Scientist: The target is a carbonic anhydrase from Streptomyces, with this sequence: MPSRLDQPRPIAVRTDEPLGRRAHFTRHQQALFISCTDARLVATRLTGIAPERLFELRNMGNIVPRYRTDVISSEIAAIQHVLREPSVRDVVLCGHSRCTAVACLLNRHTASVRPAMRRWLAIGRSKVACDTAAGRLAAGPLNEVAWDRASRAHLVTQLTHLSEYPEVRHRRAAGELRLHAWFYTAKGTVEVYRLREEMEAQALV

The starting design is a 70-residue minibinder: SLKEEMEAYLAEYRERLAAGEDSKALLEEFLQDYDAHFDEFVDLPGSDPDYADIEALFFQADELHDQISQ

The predicted pose of the binder on its target:
């Protein structure tokens, strides 16, 4: 069993790099944008991608279910379908601060969270990561700092799931698809996350 | 098995509700246990022969949730 001294590192880390629109997207290619129903953002404005080249997938919590073939999932079907298109060169997973789905997750053992939402949040598999990041104890209003820390942990969990899809793994390895992870802040800015393996490979150069 | 665990779980909380335990504390514990069982169900293969029966037991848990909340 791992000890507290050997706790696993997160799969992705926030970078200091600002979001660079030109560096991410080409004018003639398509992208998939995954975000939360609750996020107050406009994907075409944030990406600079014209609406006819942008596939959008929105759900409560920007949840990406783990890939599997033995259940019906709108998200799995959409991600697989869209990312098999050669003209789709980018996928953006965008989490956000003050996510209502994450607030529901942190309060999941109260009457205020309806069964449909509770079941949906389980699909996102971020309960432990969000509880740990929040450091939340019982009772009282949800602390905004803890909420945002949990929302970032939630994003990292969904990014882990997305990175495991066959279409993502295969096409990234072939240089055909770029995976982006963004956190949209309350101030309207974007924080960029990168997979740790990419950061470590870059440092060795 | 998860089916047997769900059956025992529902039986336990039905008895505790009938015994008049404090509804706020009872609900919190009920939902903690609900959460743990559903995490196992999320991992259950869709081809498991108990899949439909366990799903039906979660619908019964939803009904019990409403009863505890009254």
């Amino acid at each position: 069993m791992p000890s507290r001294l050997d706790q696993p590192r997160p799969i992705a880390v926030r970078t200091d790099e600002p979001l660079g629109r030109r560096a991410h997207f080409t004018r003639h290619q398509q992208a998939l944008f995954i975000s939360c129903t609750d996020a107050r953002l406009v994907a075409t404005r944030l990406t600079g991608i014209a609406p006819e080249r942008l596939f959008e997938l929105r759900n409560m919590g920007n949840i990406v279910p783990r890939y599997r073939t033995d259940v019906i999932s709108s998200e799995i079907a959409a991600i697989q379908h869209v990312l098999r298109e050669p003209s789709v060169r980018d996928v953006v997973l965008c989490g956000h601060s003050r996510c209502t789905a994450v607030a529901c997750l942190l309060n999941r053992h109260t009457a205020s969270v309806r069964p449909a939402m509770r079941r949906w949040l389980a699909i996102g598999r971020s309960k432990v990561a969000c509880d740990t990041a929040a450091g939340r104890l019982a009772a009282g209003p949800l602390n905004e700092v803890a909420w945002d820390r949990a929302s970032r942990a939630h994003l990292v969990t969904q990014l882990t799931h997305l990175s495991e899809y066959p279409e993502v793994r295969h096409r990234r390895a072939a240089g055909e698809l770029r995976l982006h992870a963004w956190f949209y802040t309350a101030k309207g800015t974007v924080e960029v996350y990168r997979l740790r393996e990419e950061m470590e490979a870059q440092a060795l150069v | 098995s998860l089916k047997e665990e769900m059956e025992a779980y529902l039986a336990e909380y039905r008895e505790r509700l009938a015994a008049g335990e404090d509804s706020k504390a009872l609900l919190e514990e009920f939902l903690q246990d609900y959460d743990a069982h559903f995490d196992e169900f999320v991992d259950l293969p869709g081809s498991d022969p108990d899949y439909a029966d366990i799903e039906a037991l979660f619908f019964q848990a939803d009904e019990l949730h409403d009863q505890i909340s009254q």

What kind of site does it face?

Colleague: An arginine-rich surface of loops and helix, spanning roughly Arg108 to Lys127 of the target, with a neighbouring loop around Arg68. Every structure and every effect on binding here is computed, not measured.

Scientist: What happens to affinity when D35N+D39N+D43Y is introduced into the binder?

Colleague: Predicted affinity falls sharply, so the starting design remains the running best. All three aspartates lie on the binder's second helix and form salt bridges with the target: Asp35 with Arg108 and Lys127, Asp39 with Lys127, and Asp43 with Arg125. The candidate cannot be placed reliably. Removing so much negative charge opposite a positive surface is the likely cause, though no single substitution can be blamed.

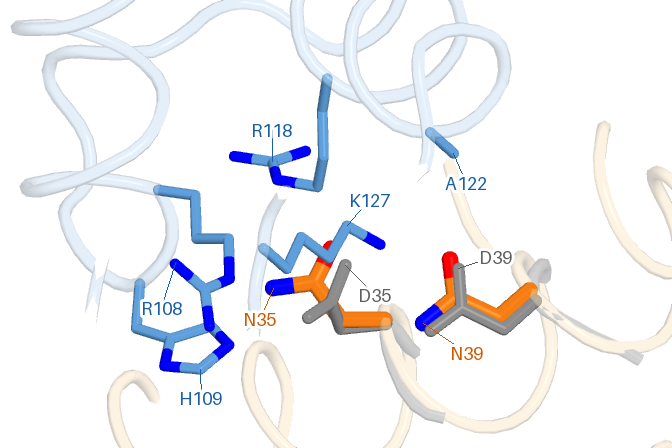
D35N and D39N overlaid on the earlier pose near target Arg108, His109, Arg118 and Lys127, with old side chains gray, new ones orange and target residues blue. In every panel, a dashed line is a polar contact in that particular model; the text goes by what most predictions agree on, which may be fewer bonds.

Scientist: Does E28P+V42K+L44Y confer improved recognition of the target?

Colleague: Yes, predicted recognition improves, and this becomes the running best. On the second helix, Pro28 gives up a faint contact with target His109. Lys42 rests against target Ala122 and Arg125, where valine met Ala122 and Ile123, although this brings two positive charges close. Both it and the loop residue Tyr44 retain backbone hydrogen bonds to target Arg68. Binder Asp35 also trades a salt bridge with target Arg108 for one with Arg118. These contacts don't reveal which substitution helps.

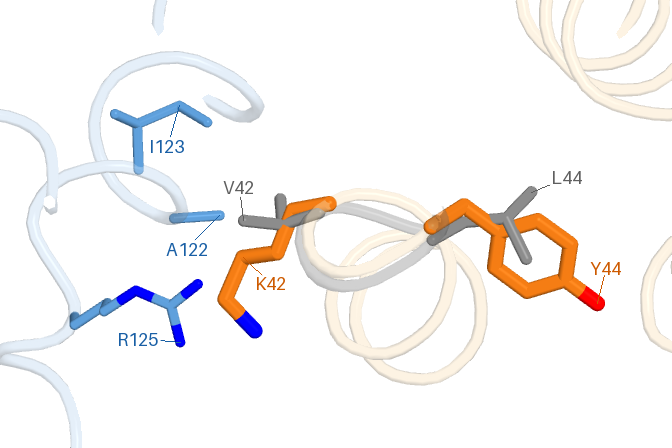
V42K and L44Y, with target Ala122, Ile123 and Arg125.

Scientist: Is Y44F an upgrade over the running best?

Colleague: No, it's a sideways move in the prediction, so Tyr44 stays. Either ring leaves the backbone hydrogen bond to target Arg68 intact, as leucine does, suggesting that the tyrosine hydroxyl contributes little at this loop position.

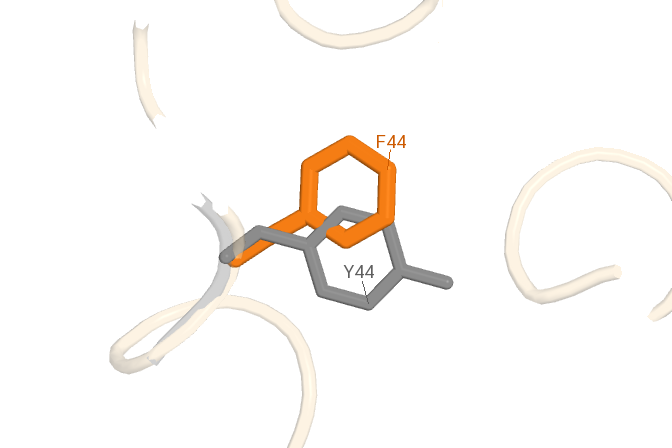
Y44F, with no target residue close enough to be drawn.

Scientist: Does Y34Q+D62Y leave binding unchanged?

Colleague: No, modelled binding goes down steeply. Tyr34, on the binder's second helix, lies against target Arg118 and Arg119 and hydrogen-bonds to the latter. Asp62, on the third helix, touches target Pro115 and forms a salt bridge with that same Arg119. With both replaced, no dependable binding arrangement emerges, perhaps because this arginine loses two partners at once.

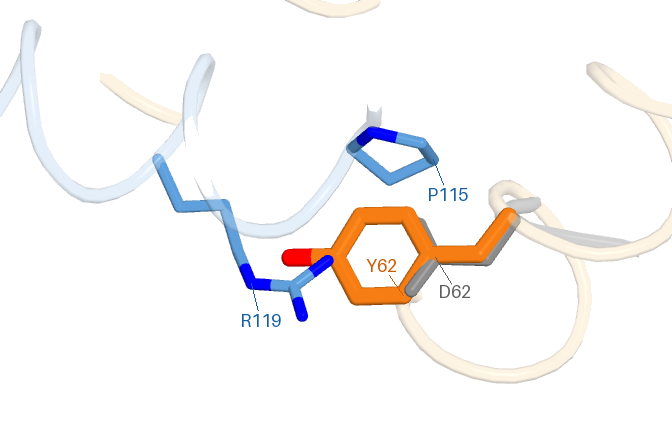
D62Y overlaid on the earlier pose, with target Pro115 and Arg119.

Scientist: Is F38Q deleterious to binding?

Colleague: Yes, it is predicted to be severely deleterious. Phe38 sits on the binder's second helix against target Arg119 and Ala122, whereas with glutamine the binder's placement becomes uncertain. A phenyl ring can cover an alanine methyl group and the hydrocarbon stretch of an arginine, which a polar amide probably does poorly.

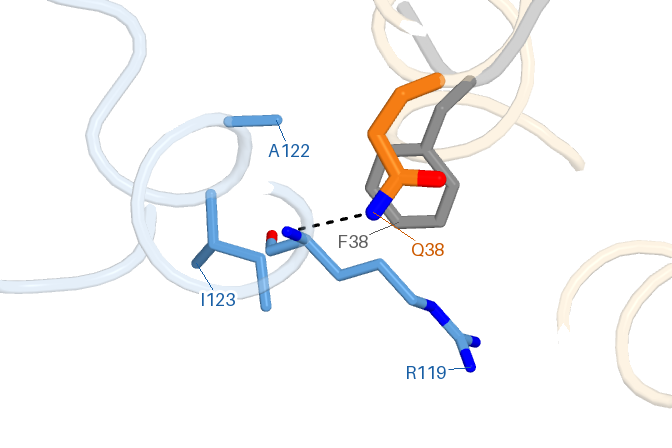
F38Q, with target Arg119, Ala122 and Ile123.

Scientist: In your opinion, does F38L push affinity up or down?

Colleague: Down, and far down, according to the prediction. Leucine still reaches target Arg119 and Ala122 and adds Arg118. Elsewhere, binder Asp35 regains its salt bridge with target Arg108, while binder Lys42 loses contact with target Ala122. Since both a polar and a hydrophobic replacement fare badly, the size and flat shape of the ring seem to matter.

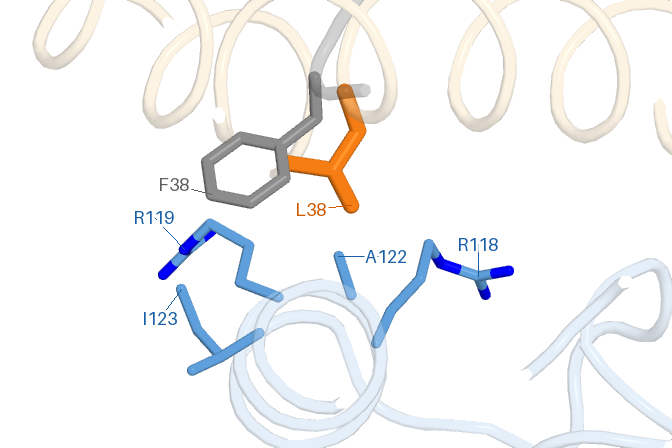
F38L, with target Arg118, Arg119, Ala122 and Ile123.

Scientist: What happens to affinity with D35S?

Colleague: Expected affinity falls a long way. In the running best, Asp35 pairs with target Arg118, and the serine candidate has no trustworthy fit to the target. Serine is shorter and uncharged, so the missing salt bridge is a plausible explanation.

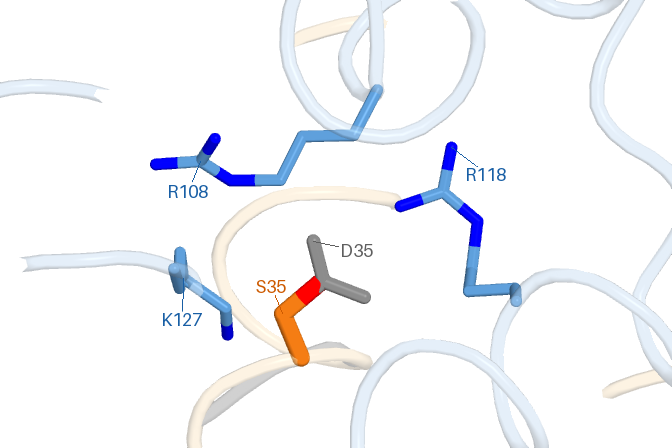
D35S overlaid on the earlier pose, with target Arg108, Arg118 and Lys127.

Scientist: Does D43N+Y51Q+S69A improve recognition?

Colleague: No, predicted recognition worsens greatly. At binder position 43, the salt bridge with target Arg125 becomes a hydrogen bond from a neutral amide. On the third helix, Gln51 loses tyrosine's light contact with target Val71, while position 69 grazes target Ala111 either way. The lost charge or the lost ring could be responsible, but the effects aren't separated.

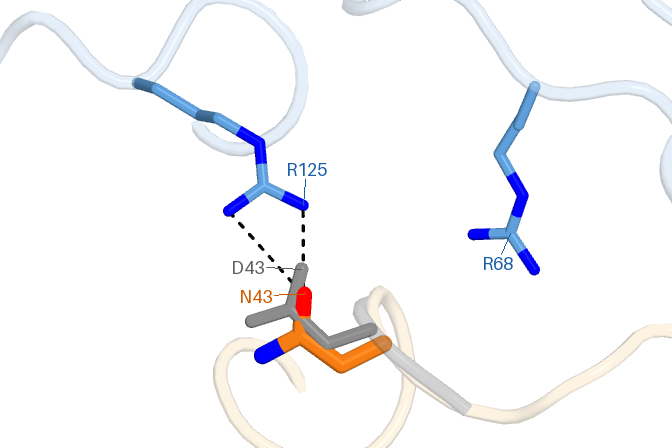
D43N, with target Arg68 and Arg125.

Scientist: Is D62R an upgrade for binding?

Colleague: No, it's a major predicted downgrade. Binder Asp62 normally sits against target Pro115 and pairs with Arg119, and with arginine there the complex has no convincing arrangement. A long, positive side chain presumably both repels its former partner and fits the space poorly.

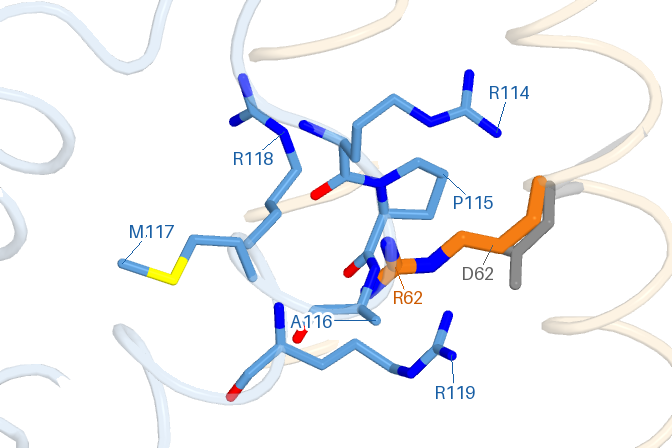
D62R overlaid on the earlier pose, with target residues Arg114 through Arg119.

Scientist: Does P28E+L31V leave binding unchanged?

Colleague: No, computed binding goes up, and both substitutions join the running best. The restored Glu28 brushes target His109 and Ala111, where proline has no lasting contact. Val31 keeps leucine's contact with target Arg118, and binder Tyr34 now reaches target Pro115 too. Removing a proline may steady the second helix, and the smaller valine may let it settle differently, but neither can take the credit alone.

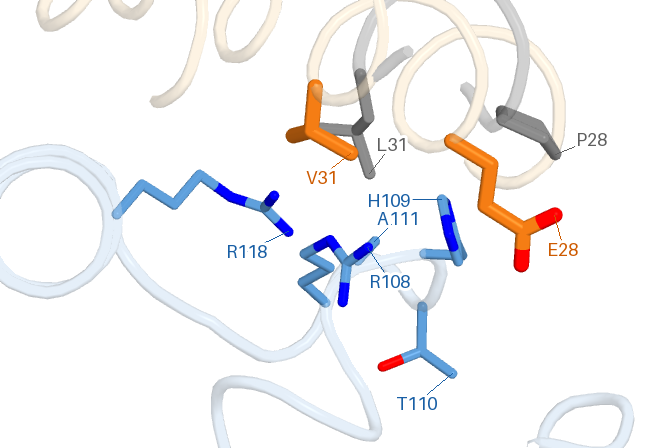
P28E and L31V, with target Arg108, His109, Thr110, Ala111 and Arg118.

Scientist: Is D43F+Y51P deleterious?

Colleague: Yes, it is deleterious in the prediction, and the binder sits differently on the target. Its position 43 exchanges the salt bridge with target Arg125 for a backbone hydrogen bond to Arg66. Pro51 meets target Asp70, whereas Tyr51 rests on target Val71. Lost charge pairing or a proline in the third helix could each contribute.

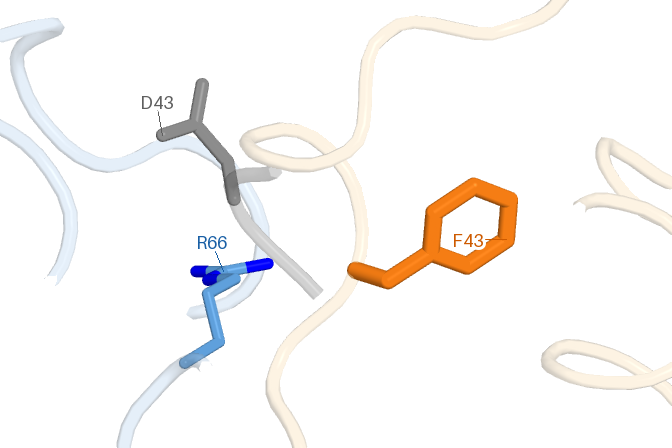
D43F, with the old binder overlaid on the new pose beside target Arg66.

Scientist: Which way do you think E28K pushes affinity?

Colleague: Down, as modelled, so Glu28 stays. Lysine loses the glancing contacts with target His109 and Ala111. Binder Phe38 gains contact with target Ile123, but binder Tyr34 parts from target Arg118, and binder Asp39 loses its salt bridge with target Lys127. Added positive charge may be unwelcome near this basic surface, even at the edge of the interface.

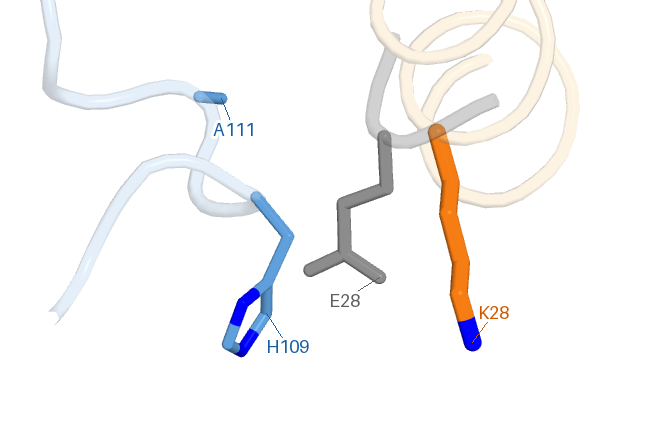
E28K, with target His109 and Ala111.

Scientist: What happens to affinity when L27E+Y51E is introduced?

Colleague: Predicted affinity drops heavily. Leu27, on the binder's second helix, covers target Ala111, and Tyr51 covers target Val71. With two glutamates, the binder has no well-defined position. Both target partners are nonpolar, which suggests that negative charge is a poor replacement for hydrophobic contact, even on an arginine-rich site.

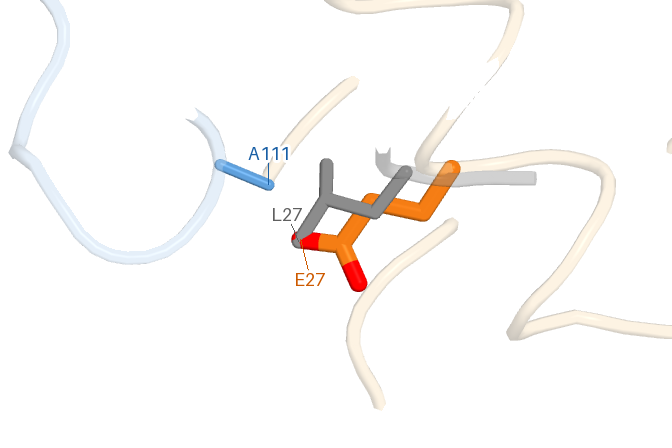
L27E, with target Ala111.

Scientist: Does D62E confer better recognition?

Colleague: No, modelled recognition is much worse. Glutamate keeps the charge, yet no reliable complex emerges to preserve aspartate's contacts with target Pro115 and Arg119. Taken with D62R, this suggests that the position needs aspartate's short reach, and that negative charge alone is insufficient.

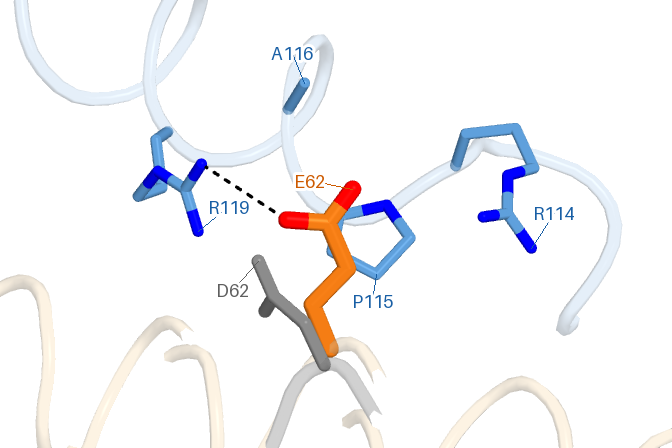
D62E, with target Arg114, Pro115, Ala116 and Arg119.

Scientist: Is H65Y an upgrade over the running best?

Colleague: Yes, it's a predicted upgrade, and it is kept. His65, on the binder's third helix, touches target Pro115. Tyrosine retains that contact, lies along target Arg114 and hydrogen-bonds to the backbone of Ala111, so its longer, hydroxyl-tipped ring plausibly suits this loop better. Binder Asp35 also gains packing against target Arg118. The salt bridge between binder Asp39 and target Lys127 disappears here too, so it appears dispensable.

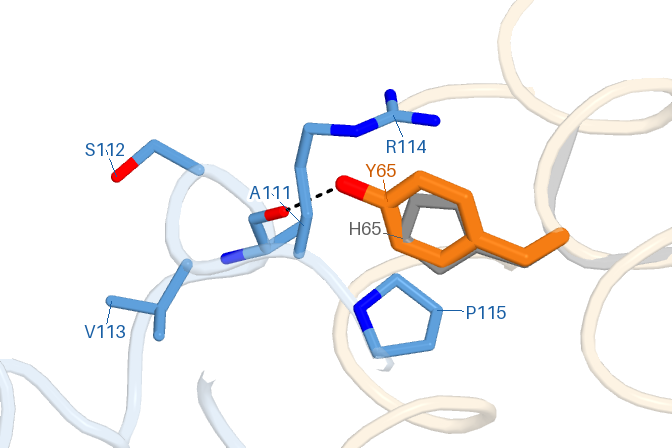
H65Y, with target residues Ala111 through Pro115.

Scientist: Which design is best overall?

Colleague: The one carrying L31V+V42K+L44Y+H65Y, with position 28 back at its original glutamate. It is predicted to bind far better than the start, and its interface is modelled with confidence. Its sequence is: SLKEEMEAYLAEYRERLAAGEDSKALLEEFVQDYDAHFDEFKDYPGSDPDYADIEALFFQADELYDQISQ

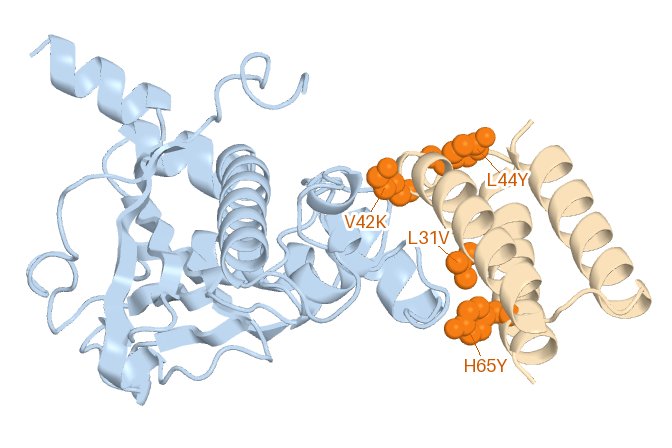
The whole final complex, with the target pale blue, the binder pale orange and side chains that differ from the start as orange spheres.

Scientist: So what does this target want from a binder?

Colleague: The predictions favor aspartates placed opposite its arginines. In the final design, binder Asp35 pairs with target Arg108 and Arg118, Asp43 with Arg125, Asp62 with Arg119, and Asp66 with Arg114. Single substitutions support Asp35 and Asp62 most directly, while Asp43 changes only alongside other positions and Asp66 is untested.

They also favor aromatic rings on the binder: Phe38 against target Arg119 and Ala122, Tyr65 against target Arg114 and Pro115, and Tyr34 across target Pro115, Arg118 and Arg119, with both tyrosines adding hydrogen bonds. The binder's nonpolar Leu27 and Val31 cover target Ala111. Its positions 42, 44 and 46 hold target Arg68 and Asp70 through backbone hydrogen bonds, and position 44 accepts either tyrosine or phenylalanine.

The predictions argue against stripping the paired aspartates of their charge, lengthening or reversing the charge of Asp62, replacing the Phe38 ring, or putting lysine at position 28. Less certainly, they also disfavor acidic side chains where the binder meets the target's nonpolar patches.